# A two-helix minibinder against a Pseudomonas DUF1311 protein

The starting design is a 67-residue minibinder whose two helices lie against a DUF1311 domain-containing protein from Pseudomonas.

Target sequence: MKRIVGITLCLVAAYFVQAEHKLRVMNLGDDPPPSAGSIERGKQYVAAQDEVAKIKPEEAREFLKRLNETVEHGQTLALTGAMNNQQASEQALALKRLQDESDRYGALFTPYAKCRTAAIDAASSWQGMILKDARRYSENYAAYQVAARQCANAAD

Starting binder: SREEREVREYGEALQSISYYFRALAAENGSLSPEEEALARKLLPKAWKEYEEALERAIEAERRRRRQ

Here is the predicted structure of the unmutated complex.
């Protein structure tokens, strides 16, 4: 079997070097001082831990139910072939409102972060539908399904 | 790609959290017991999620290469 040299090995090695560098910043005290903006973002991630802990699983489950129902409505509109521009815009707005609502749960490294990811992916999928971008639609719809399952598991 | 964006996002978030705790310790001489407990819970979780994002990105790159 011929050895694959060049690009594949270089890309894998580059990923490992980048990952090790970022990990060393956490574990090594010798790195350059972080920016004020980086420290403020870190404060916000930490603060989100306390705020998300106050969210009851029932609340996350109800959000996910509304998200899934909205996505299902959009699938029905698309499949009937009768969607007009107003229906498409109303659907996009409904998904945007759910995405905005998800911001209260969705900080990285919190239990319900995947609920926000699901909302983002659902909205992106619908934009692909409107723009007739089949790749954007299908990739984001698949990502939505995965994230929604992860959100459901976290809210269980 | 989507996976590369996730690695960048998780890595930058992990770094920001680490810098925040370092800044707190430097300013106050130490972390409070509550701050230290949170750091001991949050940093390992953030690290694990970053590693998982990296593994997804490596696997996605391998799929693109295999064709």
């Amino acid at each position: 079997m011929k050895r694959i040299v060049g690009i594949t090995l270089c890309l894998v090695a580059a990923y490992f070097v980048q990952a090790e560098h970022k990990l060393r910043v956490m574990n090594l005290g010798d790195d350059p001082p972080p920016s004020a903006g980086s420290i403020e973002r870190g404060k916000q991630y930490v603060a989100a831990q306390d705020e998300v802990a106050k969210i009851k699983p029932e609340e996350a489950r109800e959000f996910l139910k509304r998200l899934n129902e909205t996505v299902e409505h959009g699938q029905t509109l698309a499949l009937t072939g009768a969607m007009n521009n107003q229906q498409a815009s109303e659907q996009a707005l409904a998904l945007k409102r759910l995405q905005d609502e998800s911001d209260r749960y969705g900080a990285l490294f919190t239990p319900y972060a995947k609920c926000r990811t699901a909302a983002i992916d659902a909205a992106s999928s619908w934009q692909g539908m409107i723009l007739k971008d089949a790749r954007r639609y299908s990739e984001n719809y698949a990502a939505y399904q995965v994230a929604a399952r992860q959100c459901a598991n976290a809210a269980d | 790609s989507r996976e590369e964006r996730e690695v960048r996002e998780y890595g930058e978030a992990l770094q920001s959290i680490s810098y925040y705790f370092r800044a707190l310790a430097a300013e106050n001489g130490s972390l409070s017991p509550e701050e230290e407990a949170l750091a001991r819970k949050l940093l390992p979780k953030a690290w694990k999620e970053y590693e998982e994002a990296l593994e997804r990105a490596i696997e996605a790159e391998r799929r693109r290469r295999r064709q």

Binder helix 1 runs along the target helix bearing R41, G42, Y45 and V46, and reaches the loop bearing L108 and F109. Helix 2 also covers target V46 and F109. All structures and binding effects described here are computed predictions, not measurements.

Each trial makes replacements in the parent, the best design so far. Residues belong to the binder unless marked as the target's.

## Around target F109

Problem 1. L14 only grazes target F109. What does L14→Y do?

Solution. The variant is predicted to bind worse. Y14 rests against target F16, the binder shifts, and Y50 loses target A19. The larger ring may favor a less suitable placement.

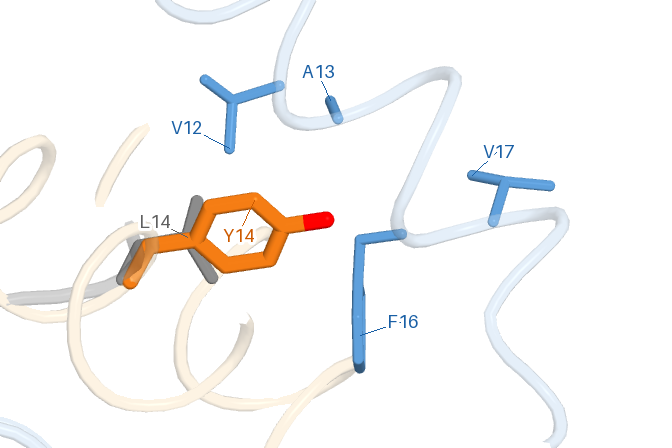
L14→Y near target V12, F16 and V17, with the old side chain gray, the new one orange and target residues blue. Each close-up shows one of several predicted models, with close polar atoms joined by dashes; some don't hold up in repeat predictions, and the text doesn't count them.

Problem 2. I17 sits against target Y45 and F109. How does I17→V fare?

Solution. Predicted affinity falls. V17 keeps target Y45 but loses F109, and new contacts elsewhere do not compensate. Valine, one carbon shorter, probably cannot span both rings.

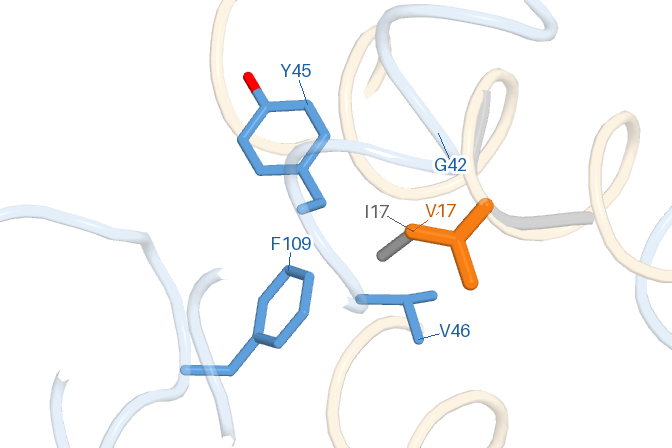
I17→V with target Y45, V46 and F109.

Problem 3. Y10 lies on target L108 and F109 and hydrogen-bonds to target K114. L14 skims the target, while R22 and L43 make no lasting contact. What follows from Y10→E, L14→F, R22→Y and L43→I?

Solution. Predicted affinity drops sharply, and the model finds no reliable placement. Losing Y10's ring is a plausible cause, though the replacements cannot be separated.

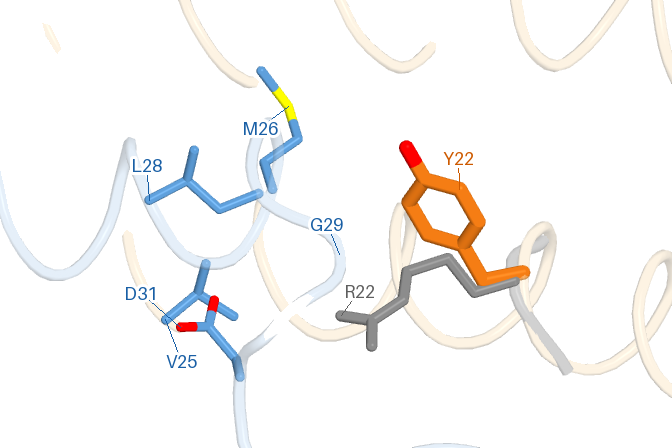
R22→Y near target M26, L28 and D31.

Problem 4. E9 brushes target L108, A13 meets target Y45 and F109, and K45 lies on F109 and hydrogen-bonds to its backbone. W47 has no stable partner. What about E9→I, A13→L, K45→N and W47→I?

Solution. The modelled interface deteriorates. In a shifted pose, I9 has no steady contact, L13 trades target F109 for L108, N45 loses the hydrogen bond, and I47 meets target Q18 and A19. A looser hold on target F109 may be the cost.

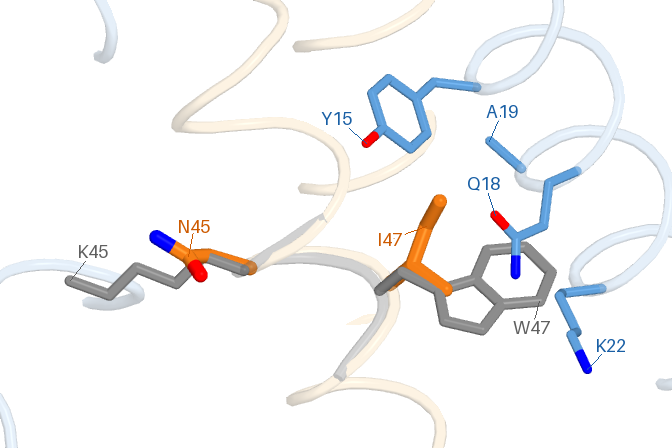
W47→I and K45→N, with target Y15, Q18, A19 and K22.

## The aromatic side chains

Problem 5. Y20 covers target G42, K43 and V46, while E4 has no steady contact. What do E4→D and Y20→K do?

Solution. Predicted affinity is far lower, with no dependable pose. Glycine leaves room for a flat ring, whereas lysine would bring positive charge near target K43. That makes Y20→K the likelier cause.

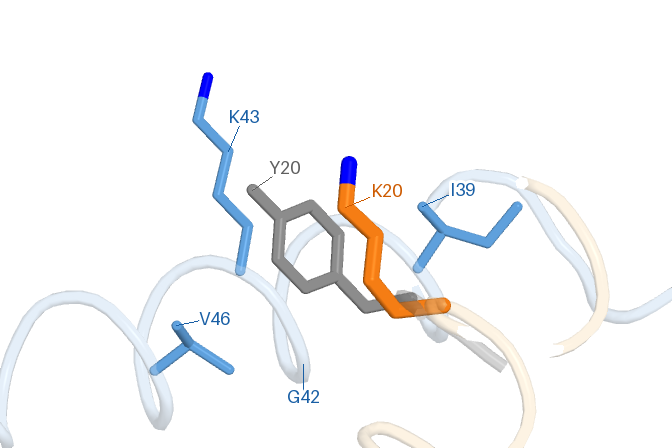
Y20→K with target G42, K43 and V46.

Problem 6. Y50 rests on target A19, K22 and L23. What is the effect of Y50→P?

Solution. The variant is predicted to bind much worse and has no convincing placement. Proline lacks the backbone hydrogen a helix needs, so it probably distorts helix 2 as well as removing the ring.

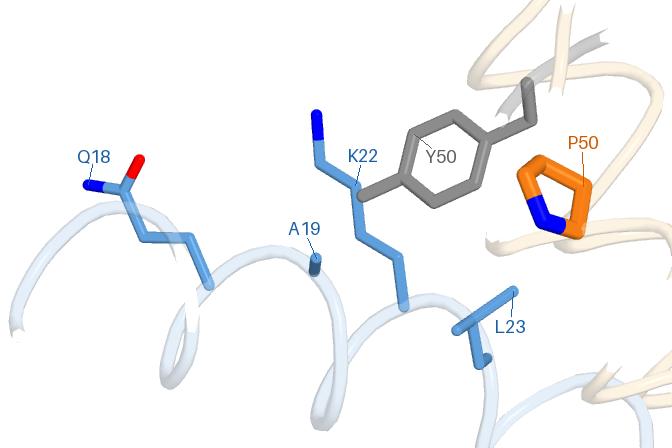
Y50→P with target A19, K22 and L23.

Problem 7. Y20 lies over target G42, K43 and V46, and W47 has no regular partner. How do Y20→Q and W47→F fare?

Solution. Predicted affinity falls steeply, leaving the pose uncertain. Glutamine is neutral, so charge repulsion cannot explain this case. The missing ring might, although W47→F could contribute.

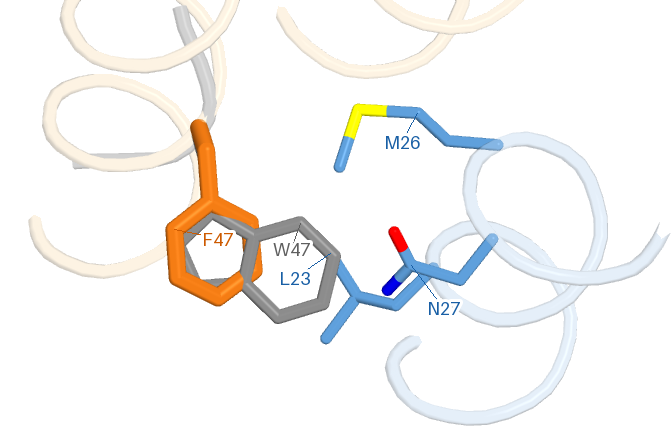
W47→F near target L23, M26 and N27.

Problem 8. F21 contacts target V46, while R65 has no lasting contact. What happens with F21→E and R65→M?

Solution. The modelled interface deteriorates badly, and no pose is trustworthy. Putting a carboxylate against a nonpolar valine is the likely penalty.

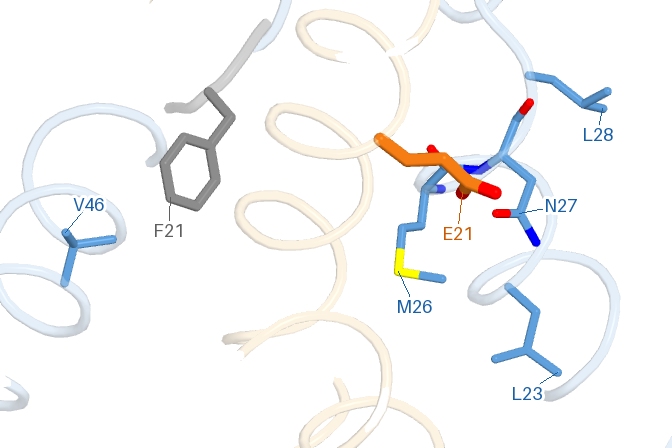
F21→E with target L23, L28 and V46.

## The middle of helix 1

Problem 9. S16 lies against target R41, and S18 has no steady partner. What do S16→A and S18→M do?

Solution. Predicted affinity rises, and this becomes the parent. A16 keeps target R41, while M18 reaches target Y15 and F16. The pose shifts and Y50 loses target A19. Methionine's flexible, nonpolar chain may suit those aromatic rings.

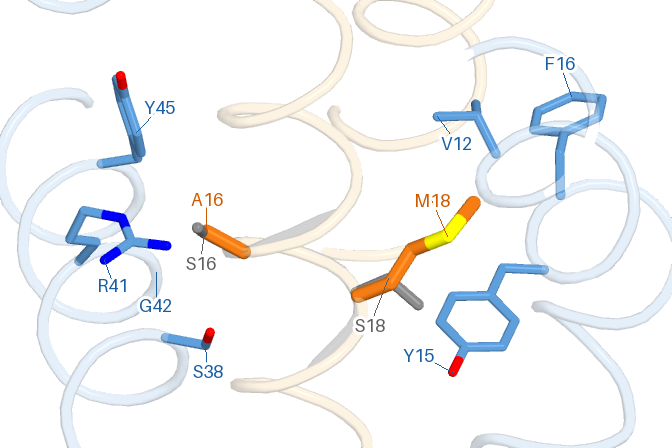
S16→A and S18→M with target Y15, F16 and R41.

Problem 10. F21 touches target V46, and E49 lies along target F109. What comes of F21→M and E49→V?

Solution. The pair is expected to reduce affinity greatly. The binder shifts, and V49 still meets target F109, but M21 hardly reaches target V46. Being nonpolar may not be enough at position 21.

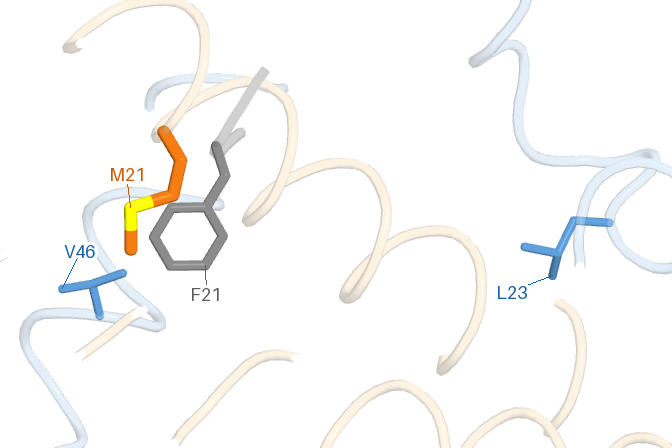
F21→M with target L23 and V46.

Problem 11. A16 contacts target R41. How does A16→S, a return to the starting residue, compare?

Solution. It is predicted to bind better and becomes the parent. S16 still meets target R41, so its own contacts do not explain the gain. Elsewhere, F21 picks up target F16, L31 meets target V12, and R22 forms a salt bridge with target E20. Only S18→M now differs from the start, which credits methionine with the gain in trial 9.

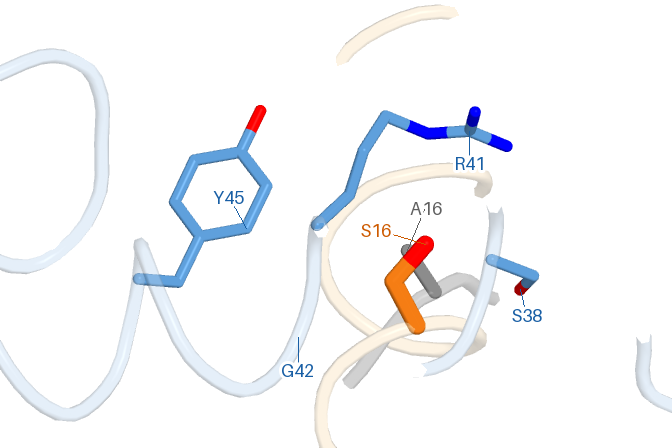
A16→S with target S38, R41 and Y45.

Problem 12. R2 forms a salt bridge with target D121 and a hydrogen bond with target N140. I17 meets target Y45 and F109, M18 meets target F16, A19 and L23, and E36 meets target T8 and V12. What do R2→H, I17→N, M18→Y and E36→W do?

Solution. Predicted affinity is much lower, without a reliable pose. A polar asparagine between aromatic rings and the loss of arginine's charge are both plausible causes.

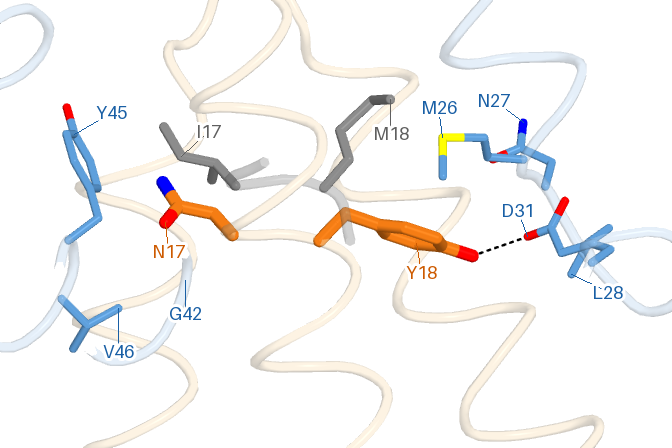
M18→Y and I17→N with target L28, Y45 and V46.

Problem 13. A13 touches target Y45 and F109, S16 target R41, Y19 target P34, and Y20 target G42, K43 and V46. What about A13→I, S16→A, Y19→F and Y20→F?

Solution. The variant is predicted to bind far worse, and its placement is unresolved. Branched isoleucine may crowd position 13, or the tyrosine hydroxyls may matter.

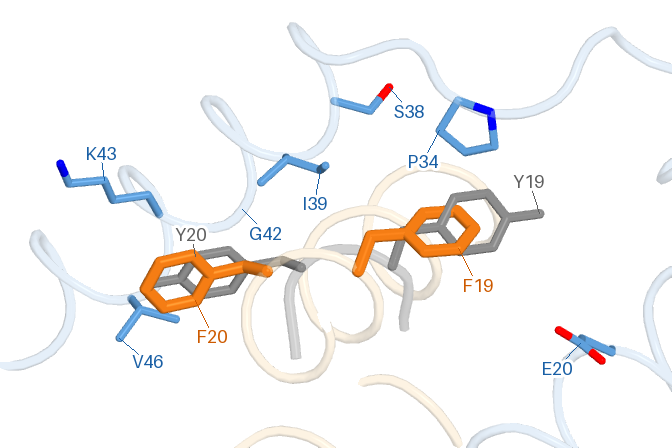
Y20→F and Y19→F with target P34, G42, K43 and V46.

Problem 14. Y10 contacts target L108 and K114, and S16 target R41. M18 lies on target F16, A19 and L23, and E36 on target T8 and V12. What follows from Y10→M, S16→Y, M18→V and E36→L?

Solution. Predicted affinity is about the same, so the parent stays. M10 covers target L108 and F109 without the hydrogen bond, while E6 gains a salt bridge to target K114. Y16 adds target S38, V18 keeps only target F16, and L36 only target T8. Gains and losses may cancel.

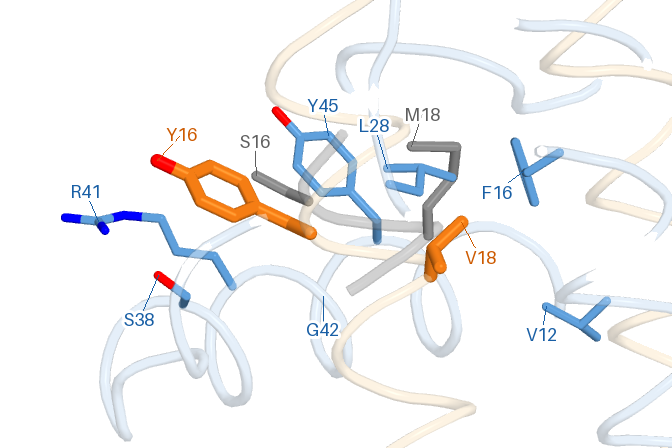
S16→Y and M18→V with target F16, S38 and R41.

## From target L108 to P34

Problem 15. E9 rests on target L108, and I17 on target Y45 and F109. How do E9→D and I17→W fare?

Solution. Predicted affinity plunges, and no pose is convincing. Tryptophan may overfill the space that valine underfilled, though the shorter D9 could share the blame.

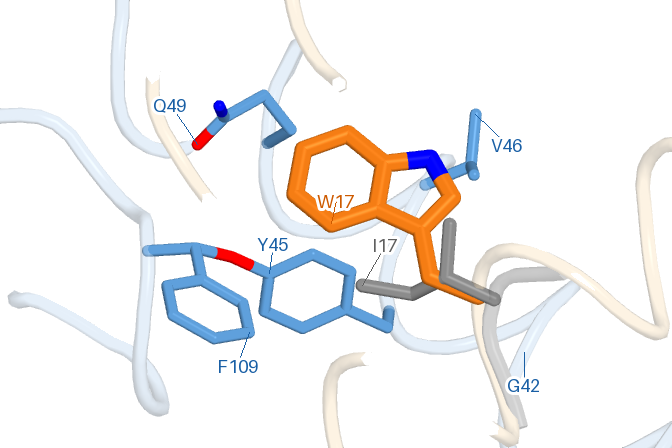
I17→W with target Y45, V46 and F109.

Problem 16. E9 meets target L108, and L43 meets target F16. What do E9→W and L43→A do?

Solution. The modelled interface deteriorates markedly. W9 keeps target L108, A43 moves to target Y15, and L31 loses target V12. These modest changes do not readily explain so large a fall.

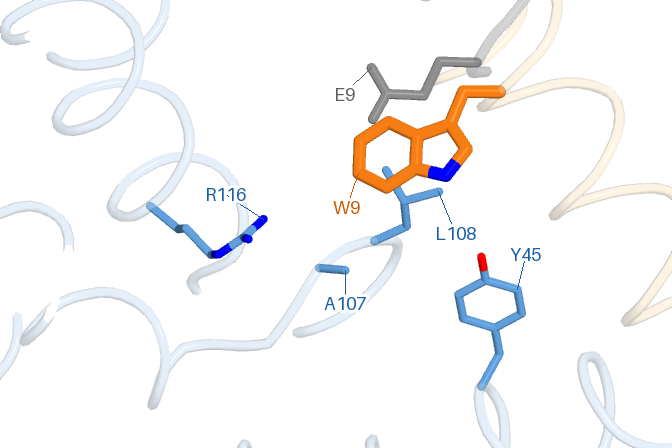
E9→W with target Y45, L108 and R116.

Problem 17. Y10 contacts target L108 and K114, Q15 touches target P32, and A46 and E49 lie against target F109. What happens with Y10→R, Q15→F, A46→V and E49→K?

Solution. These are expected to reduce affinity severely, and the model settles on no pose. Added positive charge near target K114 and crowding at target F109 are possible reasons.

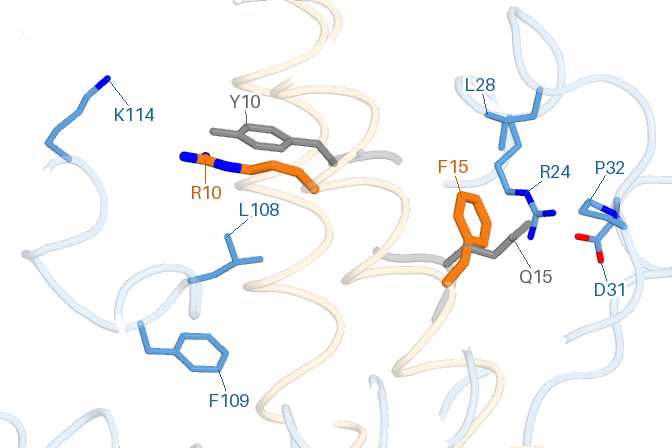
Q15→F and Y10→R with target P32, L108, F109 and K114.

Problem 18. A13 meets target Y45 and F109, L14 grazes F109, Y19 lies on target P34, and L38 on target V46. What do A13→G, L14→Y, Y19→D and L38→F do?

Solution. Predicted affinity is higher, making this the parent. D19 keeps target P34 and hydrogen-bonds to target S38, while F38 spreads over target V46, Q49 and D50. G13 and Y14 make only glancing contact. The pose shifts: S16 gains target S38, and M18, F21 and R22 lose target A19, F16 and E20 respectively. The new hydrogen bond and broader ring may help, but neither is tested alone. L14→Y, unfavorable in trial 1, is carried along.

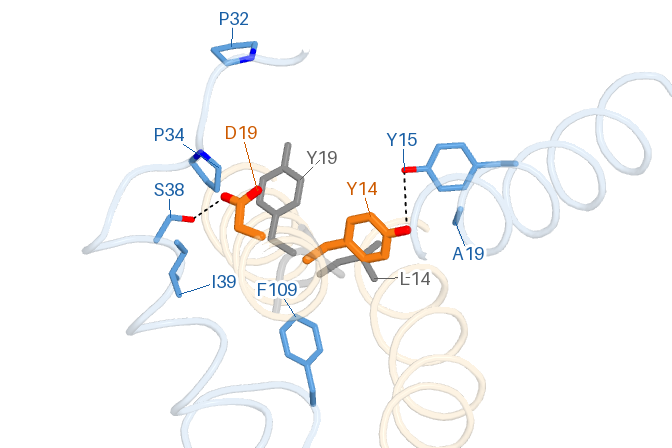
Y19→D and L14→Y with target P34, S38 and F109.

Problem 19. S16 now touches target S38 and R41. What does S16→A do here?

Solution. Predicted affinity is essentially unchanged, and the parent stays. In a shifted pose, A16 meets target R41 and Y45. Serine's earlier advantage seems to depend on its surroundings.

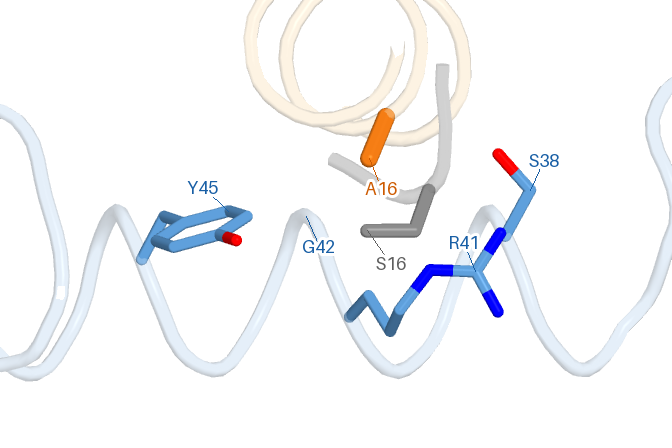
S16→A with target S38, R41 and Y45.

## What the target wants

The best design comes from trial 18 and carries A13→G, L14→Y, S18→M, Y19→D and L38→F. It is predicted to bind far better than the start, with a confidently modelled interface.

Final binder: SREEREVREYGEGYQSIMDYFRALAAENGSLSPEEEAFARKLLPKAWKEYEEALERAIEAERRRRRQ

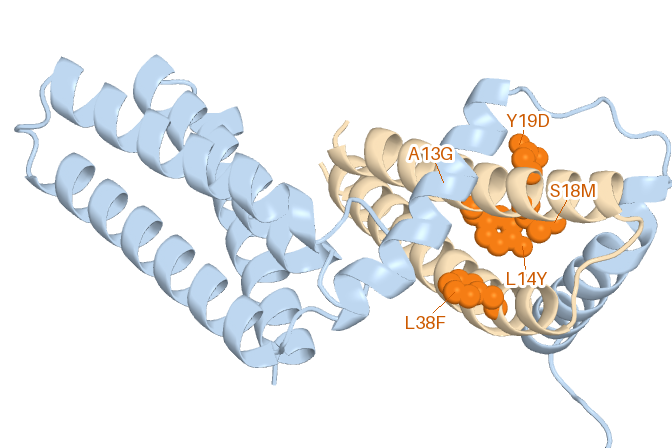
The final complex, with the target pale blue, the binder pale orange and side chains that differ from the start as orange spheres.

The predictions favor nonpolar cover over target Y45, V46 and F109. Isoleucine fits position 17, while Y20, F21, F38 and L42 surround target V46. Y10, K45, A46 and E49 enclose target F109. Methionine beats serine at position 18, although its contacts vary with the pose.

Polar contacts line the edges: R2 with target D121 and N140, Y10 with target K114, D19 with target S38, R22 with target D31, and K45 with the backbone of target F109. Position 16 is comparatively tolerant.

The predictions argue against resizing I17, replacing Y20 or F21, enlarging A13, putting charge at position 10, or placing proline within helix 2. Apart from I17→V and Y50→P, these warnings rest on combined replacements and are less certain.